Substitutions in a minibinder against a PadR family regulator

Target, a PadR family transcriptional regulator from Actinomycetes: MEGGETRGLLSPILLLLIWNRPGHGYDLIDRLADLGVAAVEPGHVYRLLRGLERDQFLVSSWITSRAGPPRRKYEITASGLSDLKASMIRLRHLGRVLDTCVALWEEPRPPDAGPSRSRVVSWQGDSG

Starting minibinder, 85 residues: VSVEEMSRALAEEIQRLEEAGDEEDELIMRFAFDVLGAAIEEDPDAPDEEILERLYRHLRRRMSPREYSRFERAMRRGLRRLAAQ

In silico complex, binder last:
């Protein structure tokens, strides 16, 4: 089964990072950590990149290096950008929902130390 | 083991894993190969021992214990094959 919340967000975040600046696999692990997406398994990230390329949201090419072995560079495609836009709309909505949840948690609970019983709820008070 | 030997063992083991259809271990080893590349680029003139130490340090920091265990097993296999050549 698909994993938790972090796993469901990794593909759009990877597309976002690559859209912002083309990326190499190794560098993307560090760039995820910089966003606060920690404790991701590199094998999983590499599997997602392979899947995104297979689905034609990314293309890759080999870049030669004078000091080390060639590196694979990923770039976003037009269809990848379309998918990213849709994902960003969903992520913005999720962010608003999460902010609301955290705000509710931080609100004082109604002052009630006893069992449930009838009492006046305060939002009737001042509205007139 | 030299950096060149490690690089060859990694590349050959990646190829074997790909041909065998072991995608999980293949991708773990591809990550390790990229980390070796980054370790070389950091200071290409460093002694091989320092570069390999940097490789293993970066892998331990990034891999879960499970992925690291799989990496070690595959790495031993690659190095044994290289030694037999």
């Amino acid at each position: 089964m698909e994993g938790g919340e972090t796993r469901g967000l990794l593909s759009p975040i990877l597309l976002l990072l690559i859209w912002n600046r083309p990326g190499h696999g190794y560098d993307l692990i560090d760039r995820l950590a910089d966003l606060g997406v920690a404790a991701v398994e590199p094998g999983h990230v590499y599997r997602l990149l392979r899947g995104l390329e297979r689905d034609q949201f990314l293309v890759s090419s080999w870049i030669t290096s004078r000091a080390g072995p060639p590196r694979r560079k990923y770039e976003i495609t037009a269809s990848g950008l379309s998918d990213l836009k849709a994902s960003m709309i969903r992520l913005r909505h999720l962010g608003r929902v999460l902010d609301t949840c955290v705000a509710l948690w931080e609100e004082p609970r109604p002052p009630d130390a006893g069992p449930s019983r009838s009492r006046v709820v305060s939002w009737q008070g001042d509205s007139g | 083991v030299s950096v060149e030997e490690m690089s060859r063992a990694l590349a050959e083991e990646i190829q074997r894993l790909e041909e065998a259809g072991d995608e999980e271990d293949e991708l773990i080893m591809r990550f390790a190969f990229d980390v070796l590349g980054a370790a070389i680029e950091e200071d290409p003139d460093a002694p091989d021992e320092e570069i390999l130490e940097r490789l293993y340090r970066h892998l331990r920091r990034r891999m879960s214990p499970r992925e690291y265990s799989r990496f070690e097993r595959a790495m031993r296999r690659g190095l044994r094959r290289l030694a037999a050549q």

The site took in the target helices bearing Tyr26, Ile29 and Asp30 and Pro42, Tyr46, Arg47 and Arg50, along with the Ser65 to Pro69 loop and Arg71 on a strand. It offered aromatic and aliphatic surface flanked by positive charges. The starting binder laid its second helix across this site, with further contacts from helices 3 and 4. Both chains had a glutamate at position 41.

All structures and binding effects described here were computed, and none was measured at the bench. Each trial made substitutions in the best binder so far, called the template, and was compared with it.

Trial 1. Phe33Tyr raised computed binding and became the template. In helix 2, both the old and the new ring packed against target Pro69, a typical pairing of an aromatic face with proline. The added hydroxyl found no evident partner, so the contacts did not explain the gain.

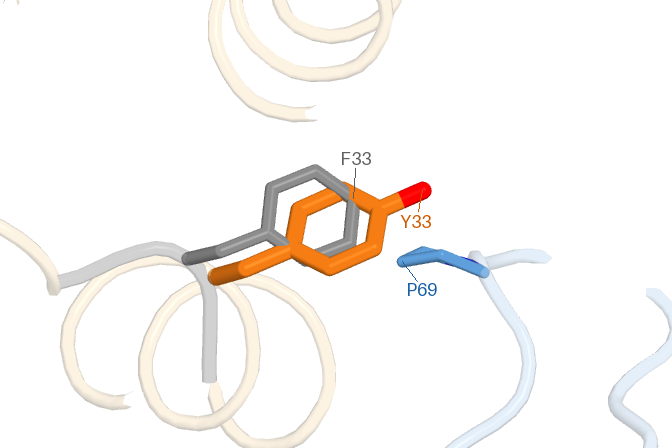
Phe33Tyr beside target Pro69, with the old side chain in gray, the new one in orange and target residues in blue. Here and below, any dashes link polar atoms that lie close in one sampled model; the text follows the consensus of the predictions, so the two can differ.

Trial 2. Glu26Arg/Phe31Val/Glu41Gln ranked far worse in silico and was dropped. No reliable binding arrangement emerged. In the template, all three sat in helix 2: Glu26 paired with target Arg50, Phe31 lay against target Tyr26, Ile29, Pro42 and Tyr46, and binder Glu41 bonded to target Ser65 and Arg71. Charge reversal, lost ring surface and a lost salt bridge were all possible causes that this trial could not separate.

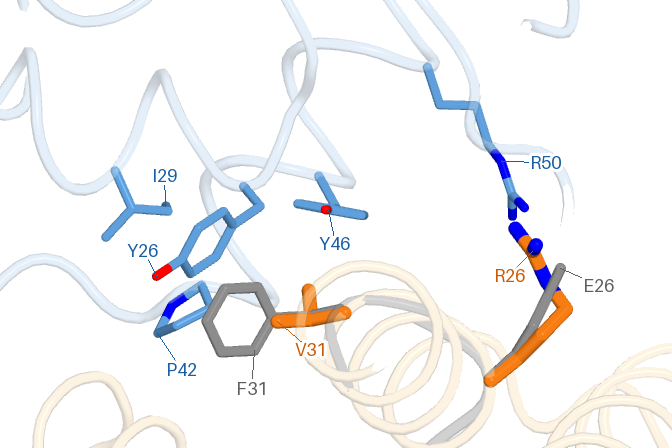
Phe31Val and Glu26Arg, overlaid on the template pose, with target Tyr26, Ile29, Pro42, Tyr46 and Arg50.

Trial 3. Asp34Thr had a strongly negative predicted effect and was not kept. Asp34, in helix 2, had packed against target Tyr46 and hydrogen-bonded to it, whereas the threonine variant could not be placed with confidence. A neutral, branched side chain probably could not stand in for the carboxylate at this spot.

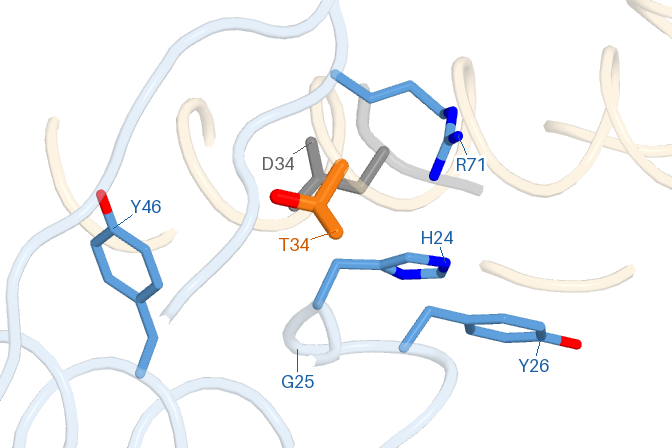
Asp34Thr with target His24, Gly25, Tyr26, Tyr46 and Arg71.

Trial 4. With Glu67Phe the modelled interface deteriorated sharply, so the template stayed. Glu67, in helix 4, had hydrogen-bonded to the backbone of target Gly43 while lying near the like-charged target Glu41. Phenylalanine still touched that glutamate but could not make the bond. Binder Ser64 also lost its packing there, and binder Asp34 traded packing on target Tyr46 for contacts with Gly25 and Tyr26. The backbone bond and local fit seemed to matter more than relief of the repulsion.

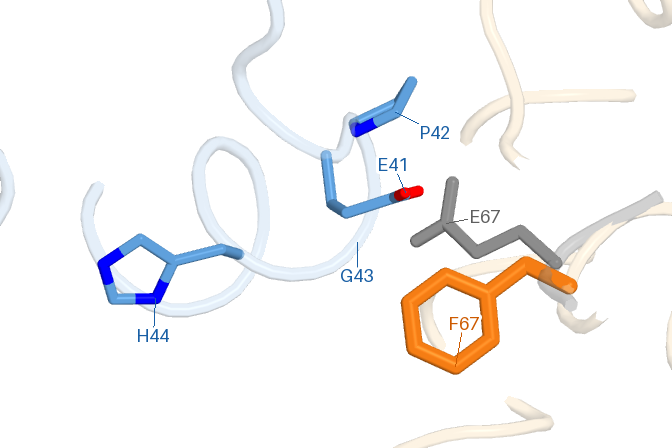
Ala67's position is not drawn here; the close-up shows binder Glu67Phe with target Glu41, Pro42, Gly43 and His44.

Trial 5. Ala38Leu left computed binding about level and was not adopted. Either side chain, projecting from helix 2, rested against target Tyr26. The position apparently had room for more hydrocarbon, but the extra bulk reached no new partner.

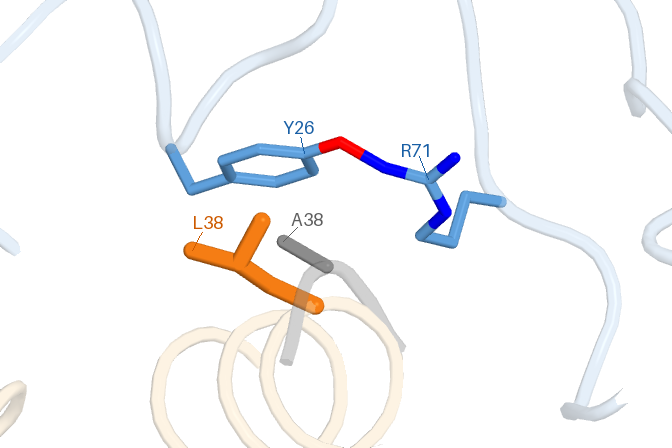
Ala38Leu with target Tyr26 and Arg71.

Trial 6. His58Val outperformed the template in silico and replaced it. The histidine in helix 3 had only grazed target Tyr26, and valine made no consistent contact with the target, so no new interaction accounted for the result. A smaller, nonpolar residue may have sat more comfortably here than the imidazole ring.

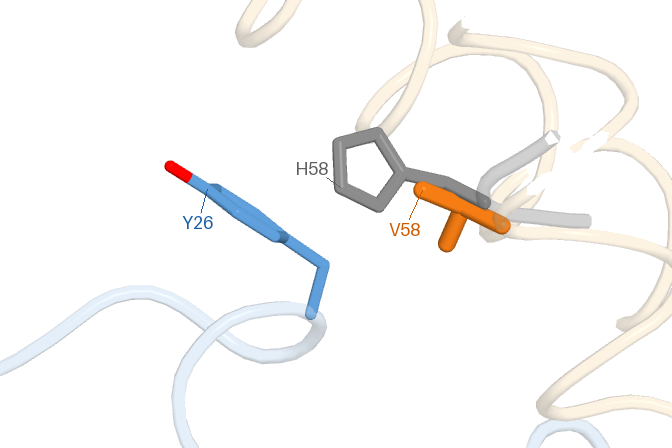
His58Val near target Tyr26.

Trial 7. For Glu26Tyr/Tyr33Met/Ser64Tyr, computed binding went down, and the variant was set aside. The binder took up a different pose. Its Tyr26 lacked the former salt bridge to target Arg50, and its Tyr64, in the loop before helix 4, lacked the serine's hydrogen bond to target Glu41; neither ring engaged the target consistently. Met33 lay against target Tyr26 and Pro42 instead of Pro69. Losing polar anchors at both edges may have let the binder shift, though no single substitution could be blamed.

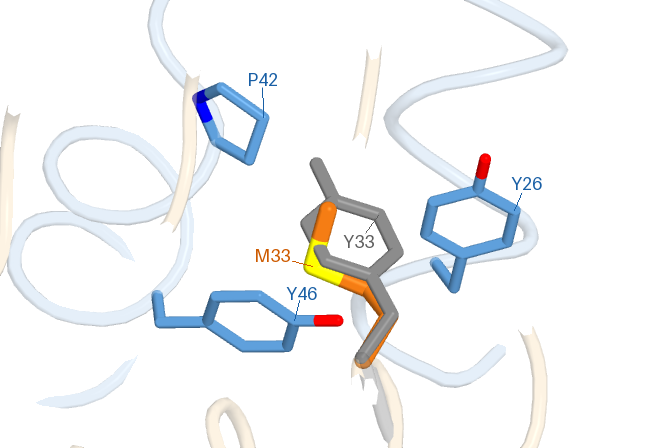
Tyr33Met, with the earlier binder overlaid on the new pose, beside target Tyr26, Pro42 and Tyr46.

Trial 8. Phe31Trp/Tyr33Phe/Arg62Tyr underperformed heavily in silico and was discarded. The prediction settled on no dependable pose. The substitutions enlarged the ring between target Tyr26 and Tyr46, undid trial 1 beside target Pro69, and removed a helix 3 arginine that had packed on target Ile29 and paired with Asp30. Phe33 had been compatible with the starting complex, which pointed toward the other two, perhaps through crowding by tryptophan.

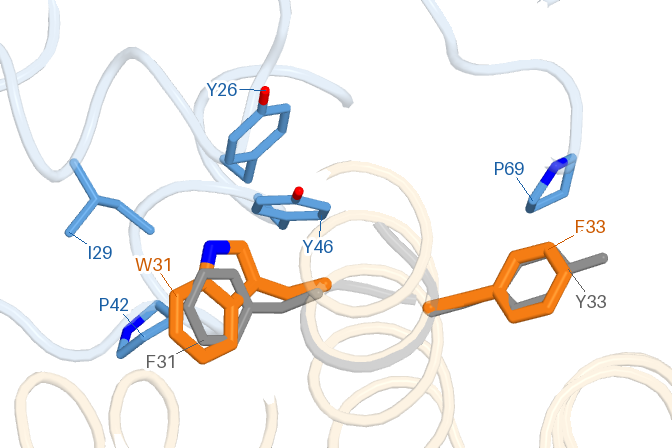
Phe31Trp and Tyr33Phe, overlaid on the template pose, with target Tyr26, Ile29, Pro42, Tyr46 and Pro69.

Trial 9. Phe31Lys/Tyr33Phe/Glu41Lys sent computed binding steeply down, and the template was retained. The variant's placement was too uncertain to read contacts from. Lys31 put a charge where a ring had met a largely nonpolar patch, and binder Lys41 put a positive charge where glutamate had paired with target Arg71. Either could have been costly, on top of the reversion at position 33.

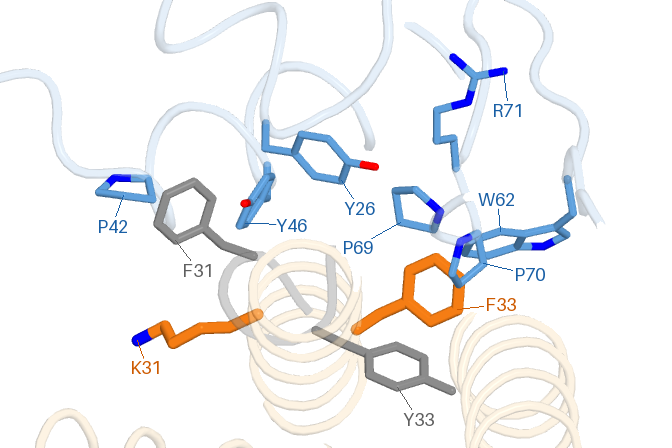
Phe31Lys and Tyr33Phe with target Tyr26, Pro42, Tyr46, Trp62, Pro69, Pro70 and Arg71.

Trial 10. The predicted effect of Tyr33Leu/Glu41Leu/Arg66Lys was negative, and none of the three was kept. Leu33 still met target Pro69. Binder Leu41 packed against target Ser65, Ala67 and Arg71 but gave up the glutamate's hydrogen bond and salt bridge. In helix 4, Lys66 lost the arginine's faint contact with target Glu41, and elsewhere binder Leu27 came away from target Arg50. Packing alone may have been a poor substitute for polar bonds at position 41, although that change was not isolated.

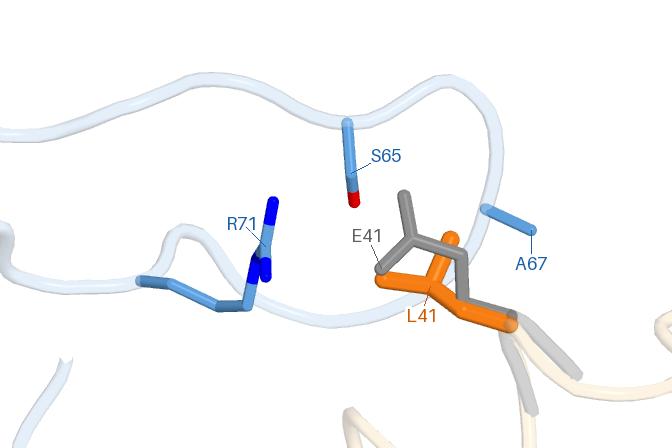
Binder Glu41Leu with target Ser65, Ala67 and Arg71.

Trial 11. Arg30Lys ranked worse in silico and was not carried forward. Like the arginine, this helix 2 lysine lay against target Tyr46 and near the positive Arg50. Binder Asp34 even gained a bond to the target Tyr26 backbone and a salt bridge to Arg71, so the contacts did not explain the decline. A flat guanidinium group may suit the tyrosine ring better than an amine does.

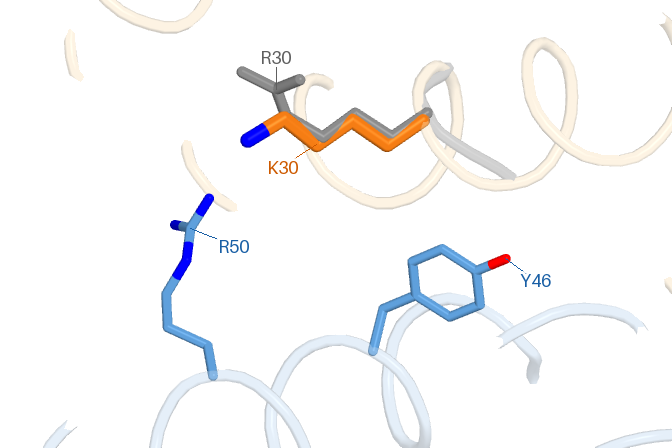
Arg30Lys with target Tyr46 and Arg50.

Trial 12. The modelled interface deteriorated with Leu27Asn, leaving the template in place. Leu27, in helix 2, had packed against target Tyr46, Arg47 and Arg50. Asparagine touched Gly43, Tyr46 and Arg47 but no longer Arg50, and binder Glu23 lost its salt bridge to that arginine. The ring and the aliphatic stems of the arginines probably favored a hydrophobic neighbor over an amide.

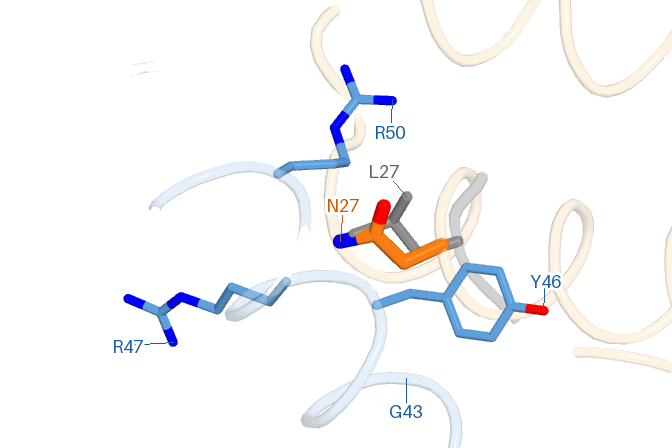
Leu27Asn with target Gly43, Tyr46, Arg47 and Arg50.

Trial 13. Leu27Tyr/Phe31Val/Glu67Ile had a large negative predicted effect and was dropped. No trustworthy complex was obtained. The variant altered both hydrophobic residues flanking target Tyr46 and removed the side chain that had bonded to the target Gly43 backbone. It shared Phe31Val with trial 2 and the loss of Glu67 with trial 4, so Tyr27 could not be judged separately.

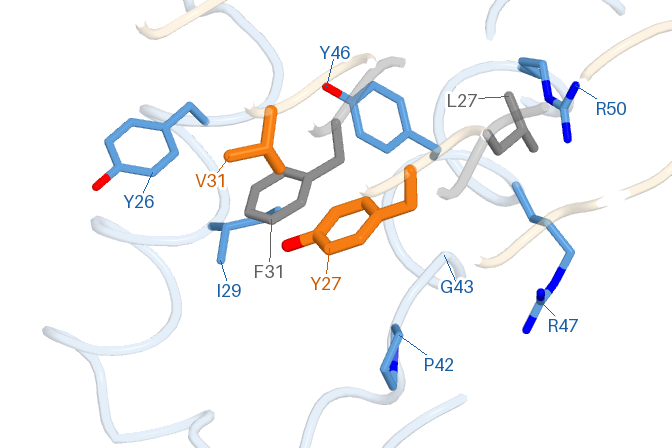
Leu27Tyr and Phe31Val with target Tyr26, Ile29, Pro42, Gly43, Tyr46, Arg47 and Arg50.

Trial 14. With Gly37Ala/Glu41Gln/Arg62Tyr, computed binding went up, and all three entered the template. Ala37, in helix 2, packed against target Pro69 and Arg71, which glycine had only brushed. Binder Gln41 gave up the salt bridge to Arg71 but packed against it, kept the bond to Ser65 and added one to the Pro69 backbone, as an amide donor can. Tyr62 replaced the salt bridge to target Asp30 with a hydrogen bond and spread over Tyr26, Ile29, Asp30 and Pro42. Binder Asp34 picked up the target Tyr26 backbone and Arg71. Closer packing plausibly helped, but the credit could not be divided. Gln41 and Tyr62 had appeared in trials 2 and 8, which cast suspicion on their companions there.

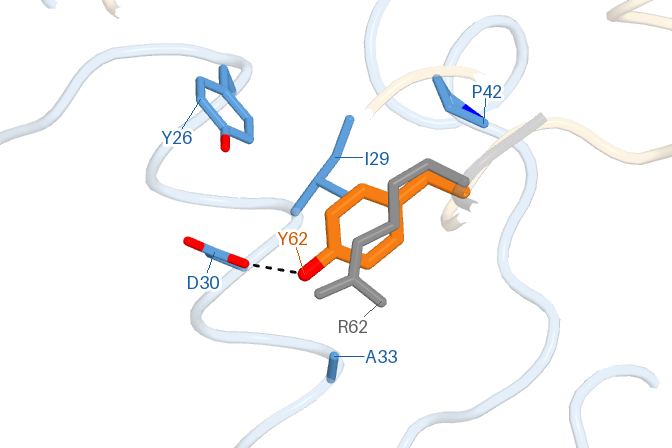
Arg62Tyr with target Tyr26, Ile29, Asp30, Ala33 and Pro42.

Trial 15. Glu26Ile/Ile40Met/Val58Ser underperformed the new template in silico and was set aside. Ile26 scarcely reached target Arg50, the glutamate's former salt-bridge partner. Met40, in helix 2, moved its packing from target Ala67 and Gly68 to Gly68 and Pro69, while binder Gln41 lost its bond to the Pro69 backbone. Val58 had by now come to rest on target Tyr26, and serine kept that contact and added a hydrogen bond. The lost polar interactions may have outweighed the new one.

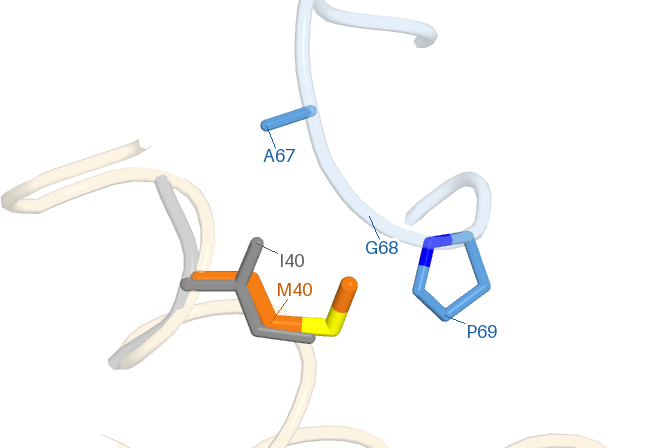
Ile40Met with target Ala67, Gly68 and Pro69.

Trial 16. Val58Ala made no appreciable difference to computed binding, so valine stayed. Alanine also touched target Tyr26, though binder Tyr62 lost contact with target Pro42. Together with trial 6, this suggested that a small nonpolar residue sufficed here and that valine's branching added little.

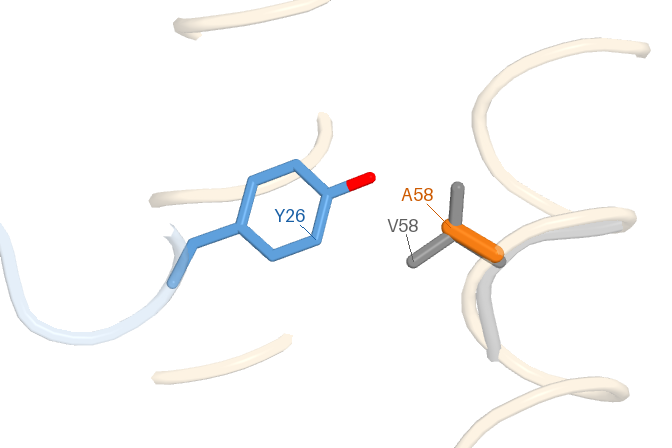
Val58Ala beside target Tyr26.

Trial 17. Arg66Met ranked about even in silico, and the template was unchanged. Neither side chain held a lasting contact with the target. The salt bridge from this helix 4 arginine to target Glu41 in the starting complex had already gone, which probably explained why its charge was dispensable.

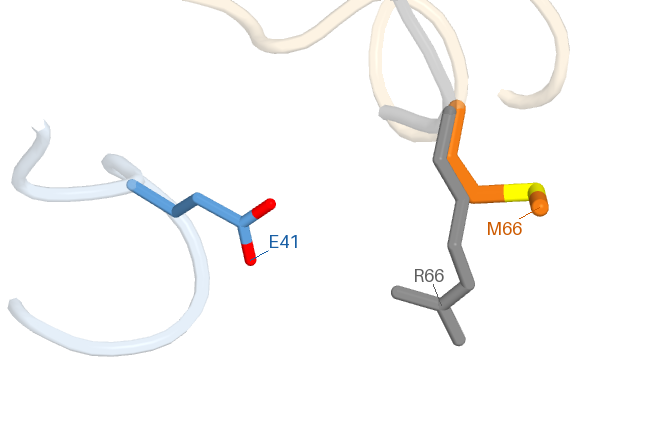
Arg66Met near target Glu41.

Trial 18. Phe31Val lowered computed binding drastically and was not kept. The phenylalanine had spanned target Tyr26, Ile29, Pro42 and Tyr46, and with valine no credible pose remained. Being hydrophobic was apparently not enough without the ring's reach and shape. This substitution alone could have accounted for the outcomes of trials 2 and 13.

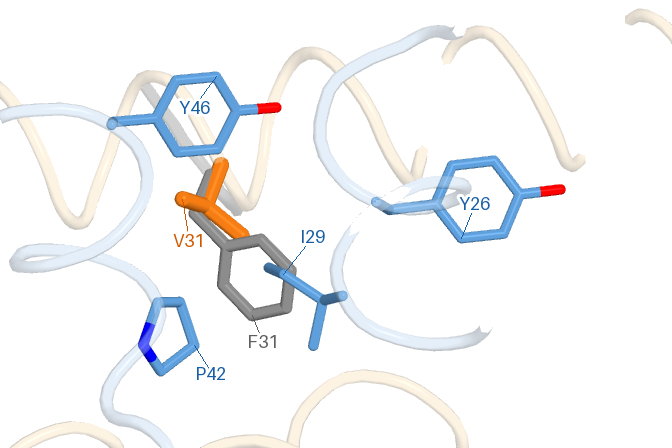
Phe31Val with target Tyr26, Ile29, Pro42 and Tyr46.

Trial 19. Phe31Ser ranked far worse in silico and was also discarded. Again the binder could not be positioned reliably. Small, polar serine presumably left uncovered the nonpolar patch that phenylalanine had filled between target Tyr26 and Tyr46.

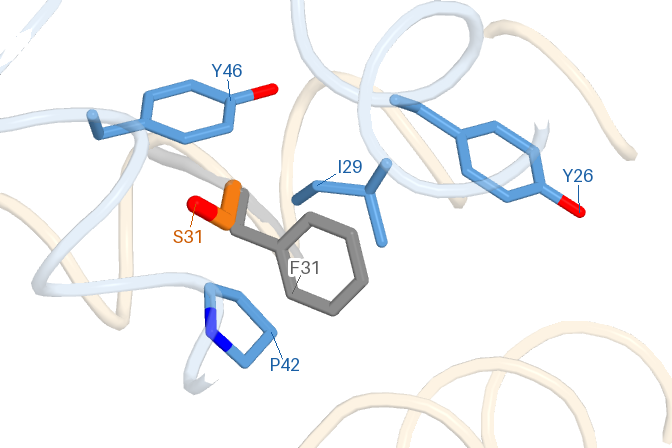
Phe31Ser, overlaid on the template pose, with target Tyr26, Ile29, Pro42 and Tyr46.

The best design overall was the template from trial 14, carrying Phe33Tyr/Gly37Ala/Glu41Gln/His58Val/Arg62Tyr. It ranked far better in silico than the starting binder, and its interface was predicted with confidence.

Final minibinder: VSVEEMSRALAEEIQRLEEAGDEEDELIMRFAYDVLAAAIQEDPDAPDEEILERLYRVLRRYMSPREYSRFERAMRRGLRRLAAQ

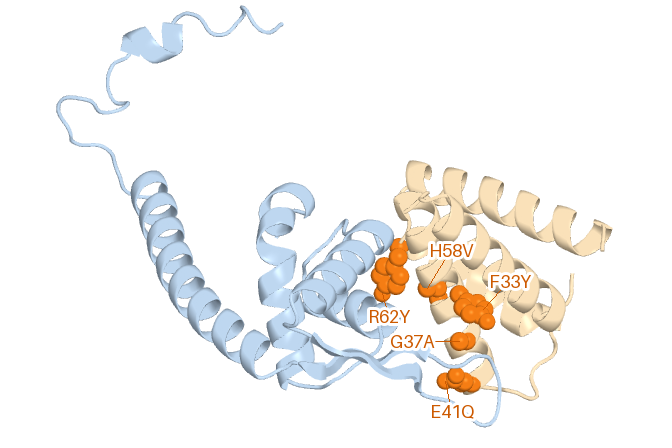
The whole final complex, with the target in pale blue, the binder in pale orange and the side chains that differ from the start as orange spheres.

The predictions favored an interface built around target Tyr26 and Tyr46. Binder position 31 called for phenylalanine; every variant that replaced it lost a dependable pose, although tryptophan and lysine were tried only in combinations. Around it, the models preferred hydrophobic Leu27 against target Tyr46, Arg47 and Arg50, arginine over lysine at position 30, and Asp34 bonding to target Tyr46, the Tyr26 backbone and Arg71. Binder Glu67 was favored beside the target Gly43 backbone despite the nearby like charge. Binder Glu23 and Glu26 paired with target Arg50, though neither was tested alone.

Toward the target's Pro69 loop, the predictions favored tyrosine over phenylalanine at binder position 33. They favored Ala37 and Gln41 as a set with Tyr62, which covered the patch around target Ile29 and Asp30. A small nonpolar residue suited position 58, while positions 38 and 66 tolerated leucine and methionine without gain. The changes to avoid, on these predictions, were shrinking Phe31, making Leu27 polar, and trading the carboxylates of Asp34 or Glu67 for side chains unable to reproduce their bonds.